Biochemist: A tryptophan juts from one helix of our target, an actinomycete protein with a pyridoxamine 5'-phosphate oxidase N-terminal domain. Our binder is a helical minibinder of 78 residues.

The target is MTDDAVAAVIRASYVLLTTFKRDGSAVATPVWAVGDEAGLLIWTPRDTGKVKRIRRSGRVTVAPCTMRGRPTGAAVDAIAKILDTSGTLRVQEAMGRKYGWVGRTLLTLAVRRAGQDAVTGIRVDFVR

The starting binder is SEEETERAFREFLEEQGVSEDDLNLDVAKDLMFDLMEEIERDPQSPETRRKFEALLVVIFDLMVKNADDPMEVLEFIF

Structure prediction before any mutation:
Amino acid sequence: MTDDAVAAVIRASYVLLTTFKRDGSAVATPVWAVGDEAGLLIWTPRDTGKVKRIRRSGRVTVAPCTMRGRPTGAAVDAIAKILDTSGTLRVQEAMGRKYGWVGRTLLTLAVRRAGQDAVTGIRVDFVR
Amino acid sequence: SEEETERAFREFLEEQGVSEDDLNLDVAKDLMFDLMEEIERDPQSPETRRKFEALLVVIFDLMVKNADDPMEVLEFIF
């Protein structure tokens, strides 16, 4: 049941991350993700709505999706946590391992243009 | 080199039927989706790598032009 849905999310390159505004309304954003044992790692700019919403509440849902954000599988409840600098660097290493030169080029250019302190990792743990 | 990268990018635009005059953020995003498919077919191509680097720079520059807060526009990539 949820084990199959969790596995699909962990395998996915793109995940539709749903965070919630204070009034409870949902905001869905397709994100690039990499599986980490029993969870997900996400890399994203720090000063964004999704990061603000996660800092207020870690409750999210995640679903596998296409690059353009069309869901391809069931949404799964999860808890998201904003990582510190060392955690963010570990996410970057994981992205480079999974996506090879594509990932490393993207990470390198983004950090060069925006700075390492302008980005953050997010860890997503599934509710068991 | 920069010259090889510019040539590869111009050739990519010609292949996609895209004029430089028509190149905006929406067009650049669509080009990146197509290029990601090309990368999956031939990930070791130096020419494909040059296209990717060139298009990524264009996307960053267009994002900056179109936003009051450049960091928000990086969400397109991630």

Structural biologist: That tryptophan is W101, beside the target's nonpolar V102, L106 and L109. The site also includes strand residues W32, W43 and P45, and the positively charged K50, R68 and R113. Every structure and effect we discuss comes from comparing computed models, not from measurement.

Biochemist: Each trial makes swaps in the baseline, the best binder so far. How would F33->L + R49->K + D61->E fare?

Structural biologist: Likely worse. In the baseline, F33 lies against the target's M67 and R68, R49 against its W101, and D61 forms a salt bridge with its R113. The swaps are conservative, but the variant has no reliable placement, so its contacts offer no explanation.

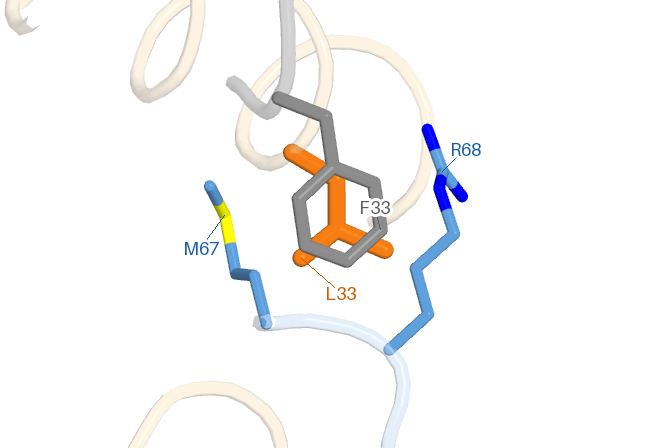
F33->L by target M67 and R68, with the old side chain gray, the new one orange and target residues blue. The close-ups each come from a single predicted structure, whose polar contacts are dashed; a bond that most other predictions lack is treated as absent in the text.

Biochemist: Is it a worse binder after F33->V + E53->D + D61->E?

Structural biologist: Yes, it is predicted to bind worse. Valine offers the target's M67 and R68 less surface, and aspartate shortens a side chain that only grazes its T105. The pose is again uncertain, so I cannot assign blame.

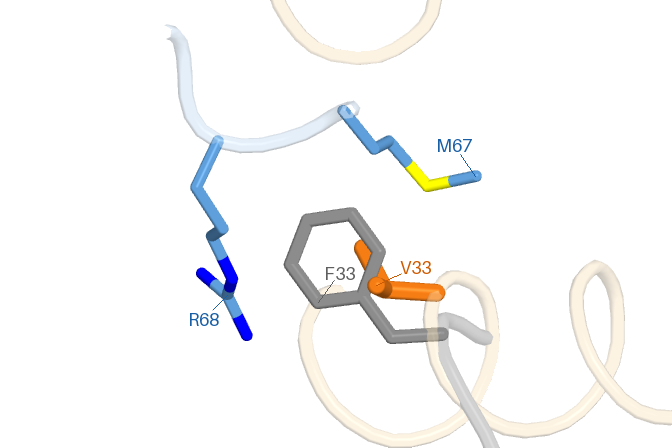
F33->V by target M67 and R68.

Biochemist: Could D61->P + M71->Q + E72->H cost it some grip?

Structural biologist: Yes, the predicted grip loosens, with no dependable pose. Proline removes the charge paired with target R113 and may disrupt the binder's third helix. M71 normally rests on target P45 and A114, while E72 has no steady partner.

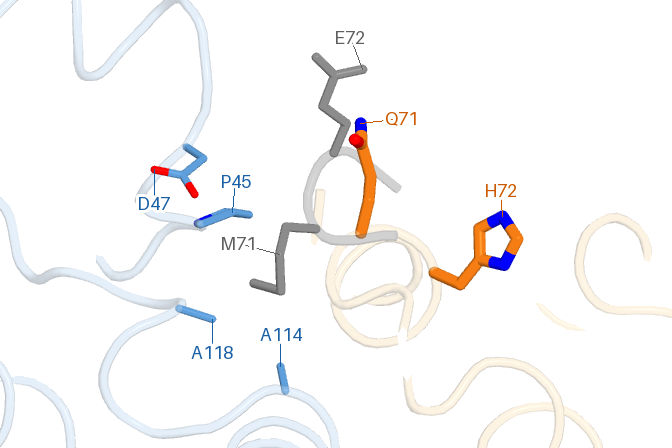
M71->Q + E72->H near target P45, D47, A114 and A118.

Biochemist: How does binding shift with R49->L + L56->I + M71->L?

Structural biologist: Downward, in the prediction. L56 sits against target L106 and L109, and beta-branched isoleucine may fit a helix less comfortably. That is conjecture, since the model cannot settle where this variant sits.

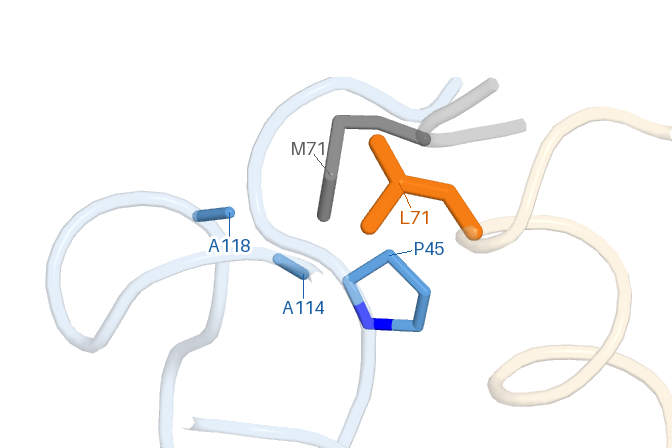
M71->L near target P45, A114 and A118.

Biochemist: Were it to carry F33->T + D61->F + M71->Q, how would it compare?

Structural biologist: Likely worse than the baseline. Nonpolar side chains facing target M67 and P45 turn polar, and the acid facing its R113 disappears. Any of these could matter, but there is no trustworthy pose to inspect.

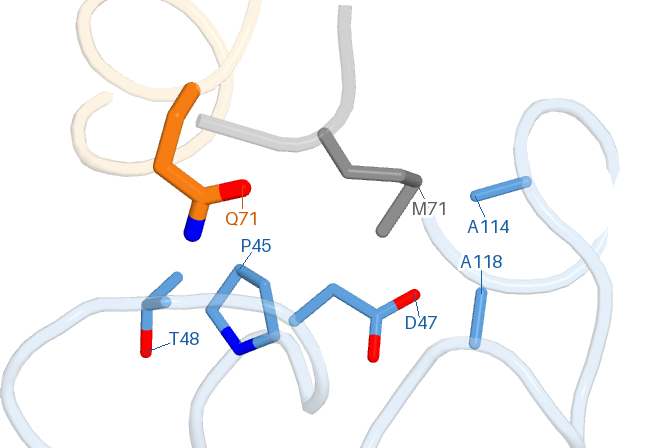
M71->Q laid onto the baseline's pose, near target P45, D47, T48, A114 and A118.

Biochemist: Does M36->A + F52->T + E72->H make it a worse binder?

Structural biologist: Yes, binding is expected to weaken. M36 covers target M67 and V102, and F52 covers its W101, V102 and T105. Both shrink considerably, but with the placement unresolved, I cannot say lost bulk is the cause.

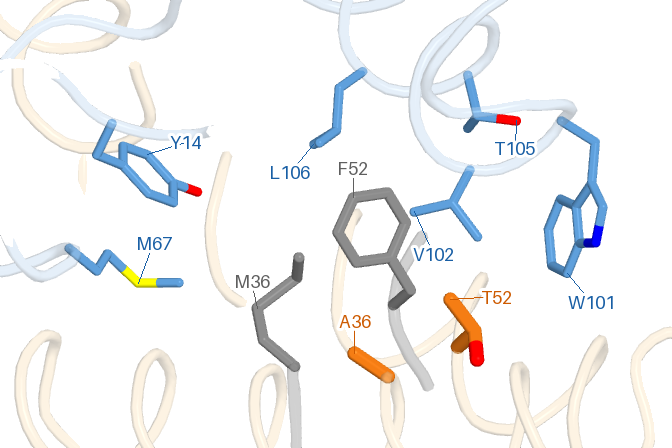
F52->T + M36->A near target Y14, M67, W101, V102, T105 and L106.

Biochemist: Could M36->I + F52->N + E75->D loosen its hold?

Structural biologist: No, the predicted hold tightens greatly, and this becomes the baseline. I36 keeps only target M67, and N52 only target W101. D75 preserves the salt bridge to target K50 and now touches P45.

The pose shifts, giving up the binder's D61 bridge to R113 and its P43 backbone hydrogen bond to W101. In exchange, binder D34 and E37 both pair with target R68. Smaller side chains may permit this reseating, though no single swap can take the credit.

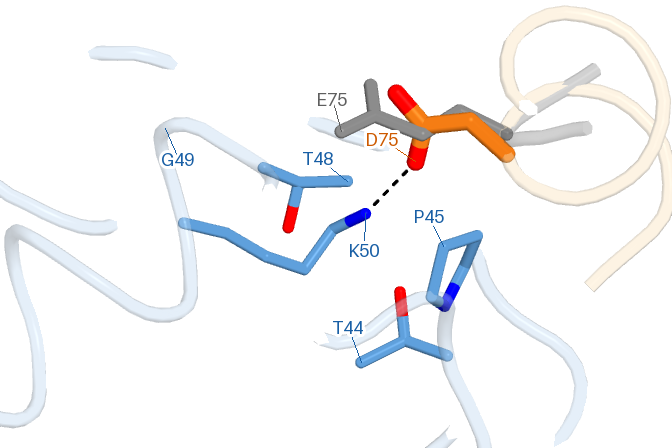
E75->D by target T44, P45, T48, G49 and K50.

Biochemist: Which way does binding move with K29->Q + D30->N + D61->E?

Structural biologist: Sharply downward, by prediction. N30 makes a hydrogen bond to target R68 where aspartate makes a salt bridge, plausibly a weaker anchor. Q29 stays unengaged and E61 reaches target L109. Elsewhere, binder I39 and R49 lose target W101, although E53 and V57 make new contacts with it.

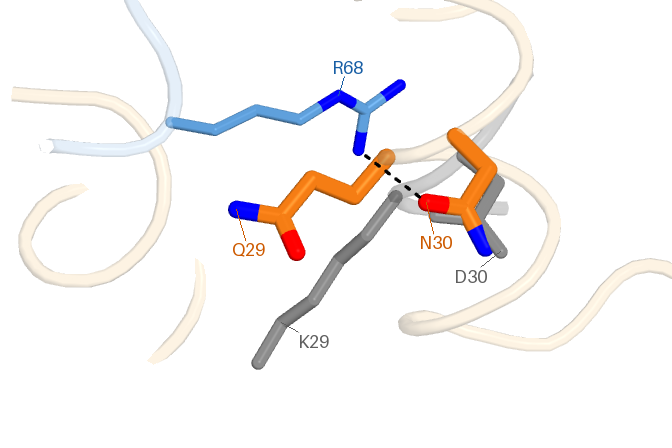
D30->N + K29->Q near target R68.

Biochemist: How would D30->Q + F60->Y + P70->E fare?

Structural biologist: Likely far worse. Q30 hardly reaches target R68. Y60 keeps target L109 and adds R113, which E70 touches as proline does. Even regaining the binder's D61 bridge does not compensate. Both trials that neutralize D30 fall steeply, suggesting its charge matters, though neither isolates it.

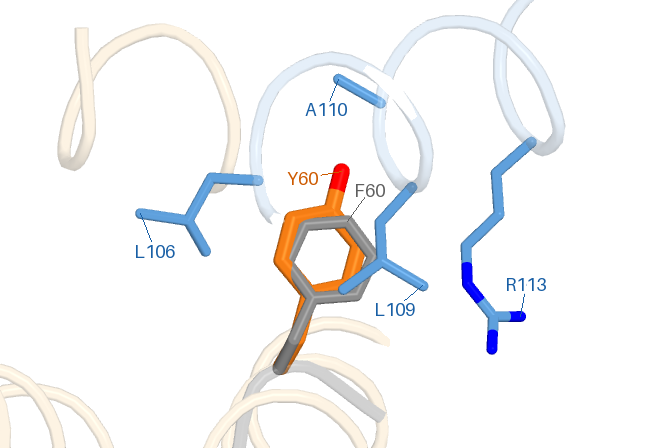
F60->Y by target L106, L109, A110 and R113.

Biochemist: Is it a poorer binder after F33->Y + P70->E + L74->E?

Structural biologist: Yes, it is modelled to bind much worse. Y33 retains target M67 and R68, but E70 loses target R113. E74 leaves the target's nonpolar P45 and A110 for a salt bridge with its R53. I infer that an exposed ion pair is a poor substitute for leucine's packing.

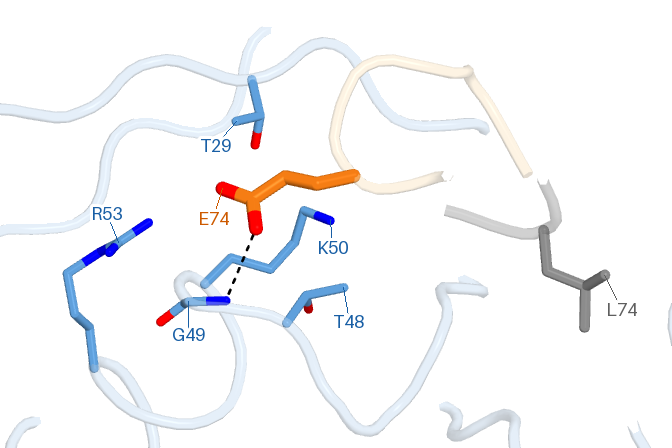
L74->E with the old binder laid onto the new pose, near target T29, T48, G49, K50 and R53.

Biochemist: Could F60->M + V64->I + F78->W cost it grip?

Structural biologist: Yes, a great deal of its predicted grip. F60 and V64 lean on target L109 and R113 respectively. F78 nestles among the target's W32, W43, L106, L107 and A110, with a backbone hydrogen bond to W32. Tryptophan may overfill that pocket, but the pose is too doubtful to confirm it.

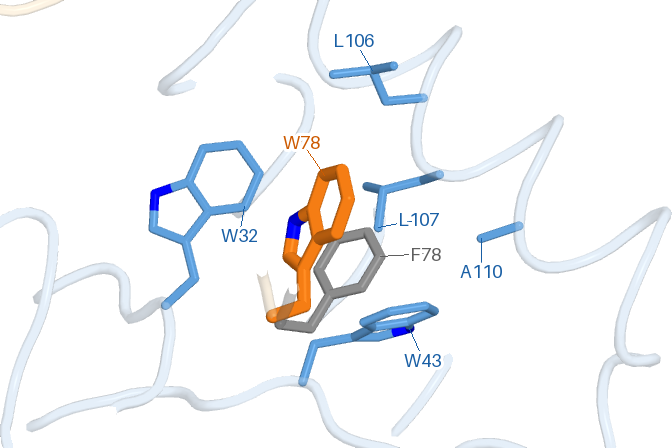
F78->W among target W32, W43, L106, L107 and A110.

Biochemist: How does binding respond to I36->V + M71->V + F78->I?

Structural biologist: The prediction drops steeply. V36 keeps target M67, but V71 only brushes the P45 region. I78 retains target W32 and W43 while losing L106, L107, A110 and the backbone hydrogen bond. An underfilled pocket seems a likely contributor.

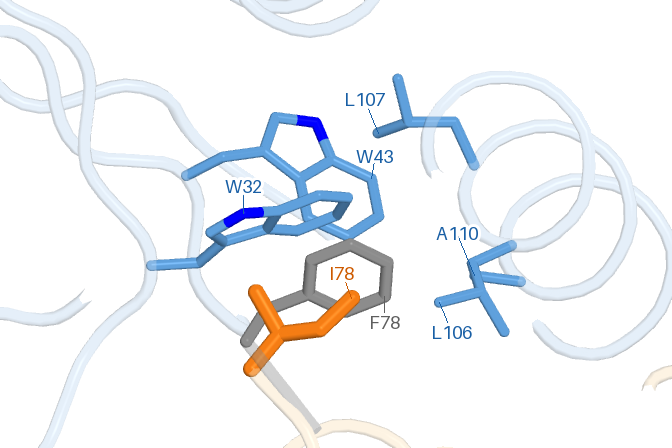
F78->I among target W32, W43, L106, L107 and A110.

Biochemist: And were it to carry F33->L + E53->T + M71->S?

Structural biologist: Likely better, and it becomes the baseline. L33 keeps target M67 and R68, T53 eases away from W101, and S71 keeps P45 but releases A114. The gains lie elsewhere: binder Q44 meets target W101, while binder F60 and D61 engage R113, apparently outweighing lost contacts with L106. F33->L also appears in the unsuccessful first trial, so its worth cannot be judged apart from its company.

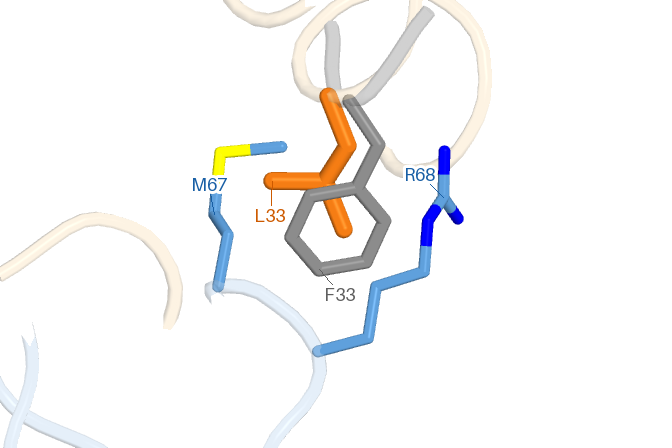
F33->L by target M67 and R68.

Biochemist: Does it bind worse after S1->G + E6->A + D61->E?

Structural biologist: No, predicted binding is about the same, and the baseline stays. Binder positions 1 and 6 have no lasting target contact before or after, and E61 preserves the bridge to target R113. Either acid seems to serve here.

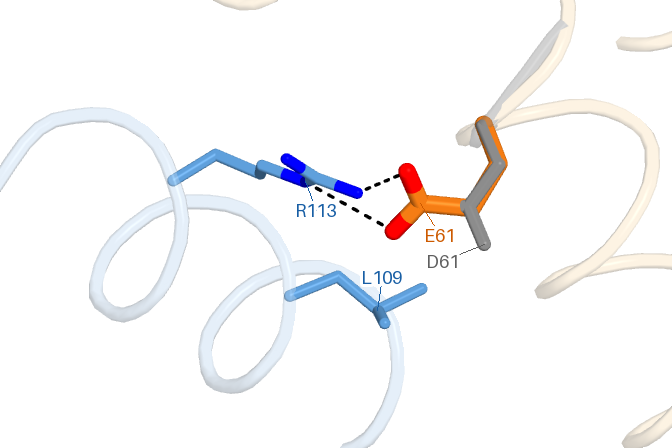
D61->E by target L109 and R113.

Biochemist: Could L33->D + R49->K + L74->I weaken its hold?

Structural biologist: Yes, the computed hold loosens. K49 keeps target W101 and no longer sits close to the like-charged R104, and I74 keeps target W43, P45 and A110. D33 gains a bridge to target R68, but binder D34 and E37 lose theirs. The acids may be competing for one arginine.

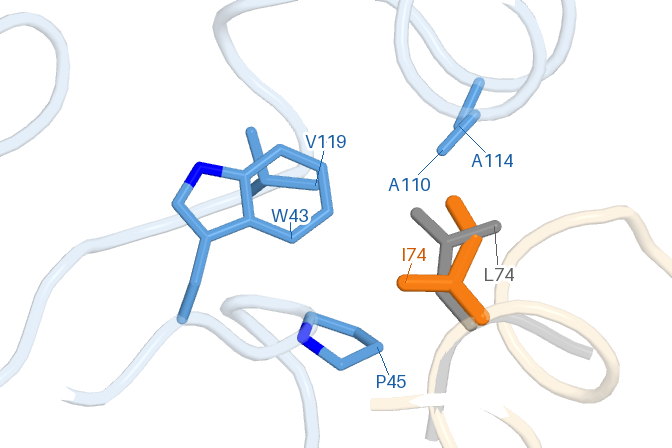
L74->I by target W43, P45, A110, A114 and V119.

Biochemist: What happens to binding with L33->F + E40->D + D61->R?

Structural biologist: It is predicted to fall. F33 touches the same target residues as leucine. The shorter D40 loses a hydrogen bond to target Y14, and R61 loses the bridge to R113, whose charge would repel it. Binder I77 also lets go of target W32.

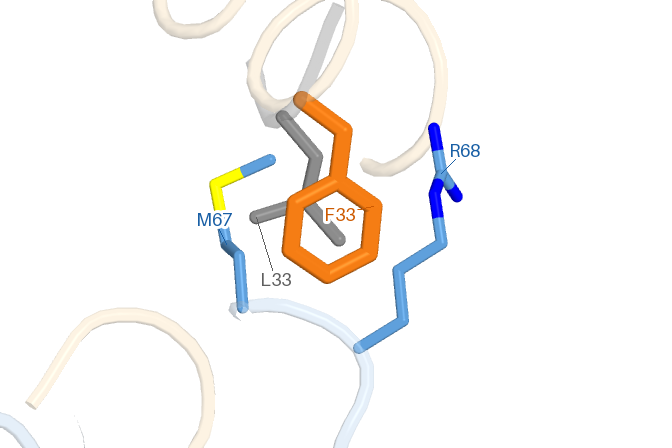
L33->F by target M67 and R68.

Biochemist: How would L33->Y + E40->A + N52->E compare?

Structural biologist: Likely far worse. Y33 still lies on target M67 and R68, and E52 meets W101 more fully than asparagine does. However, A40 cannot hydrogen bond to target Y14, binder E37 loses its R68 bridge, and binder Q44 and P70 lose W101 and R113. These scattered losses may add up.

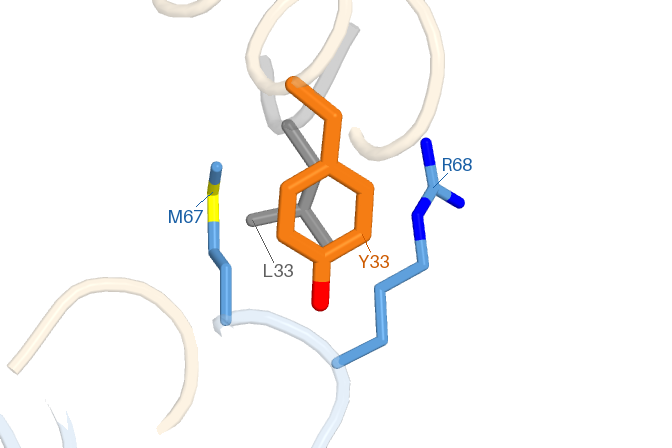
L33->Y by target M67 and R68.

Biochemist: Which design comes out best overall?

Structural biologist: The one carrying M36->I + F52->N + E75->D and F33->L + E53->T + M71->S. It is predicted to bind far better than the start, with a confidently modelled interface.

Its sequence is SEEETERAFREFLEEQGVSEDDLNLDVAKDLMLDLIEEIERDPQSPETRRKNTALLVVIFDLMVKNADDPSEVLDFIF

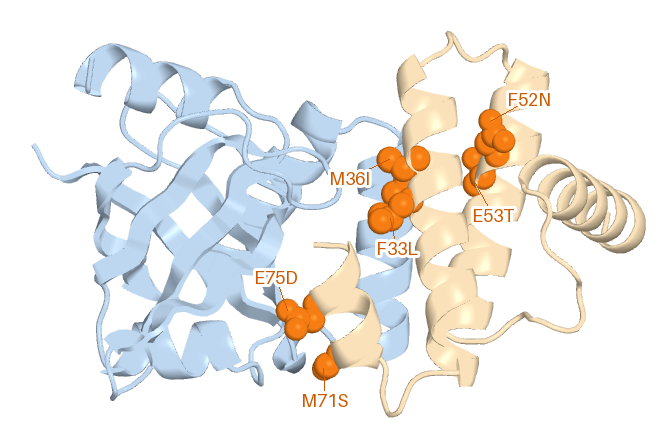
The final complex, with the target pale blue, the binder pale orange and side chains that differ from the start as orange spheres.

Biochemist: So what does this target want from a binder?

Structural biologist: The predictions favor nonpolar packing bordered by acids. Binder F78 fills the target's W32 and W43 pocket and bonds to the W32 backbone, with L74 alongside. L33 and I36 cover target M67, I39 and L56 meet its W101 and V102, and F60 covers its L109 and A110.

For charge, they favor binder D30, D34 and E37 around target R68, D75 at its K50, and either acid at 61 for its R113. E40 supplies the reach to target Y14, and small polar residues are accommodated at binder 52 and 71.

Since the swaps come in groups, the warnings are inferences. The predictions argue against neutralizing D30, shortening E40, resizing F78, charging position 74, placing a positive residue at 61, or crowding another acid in at 33.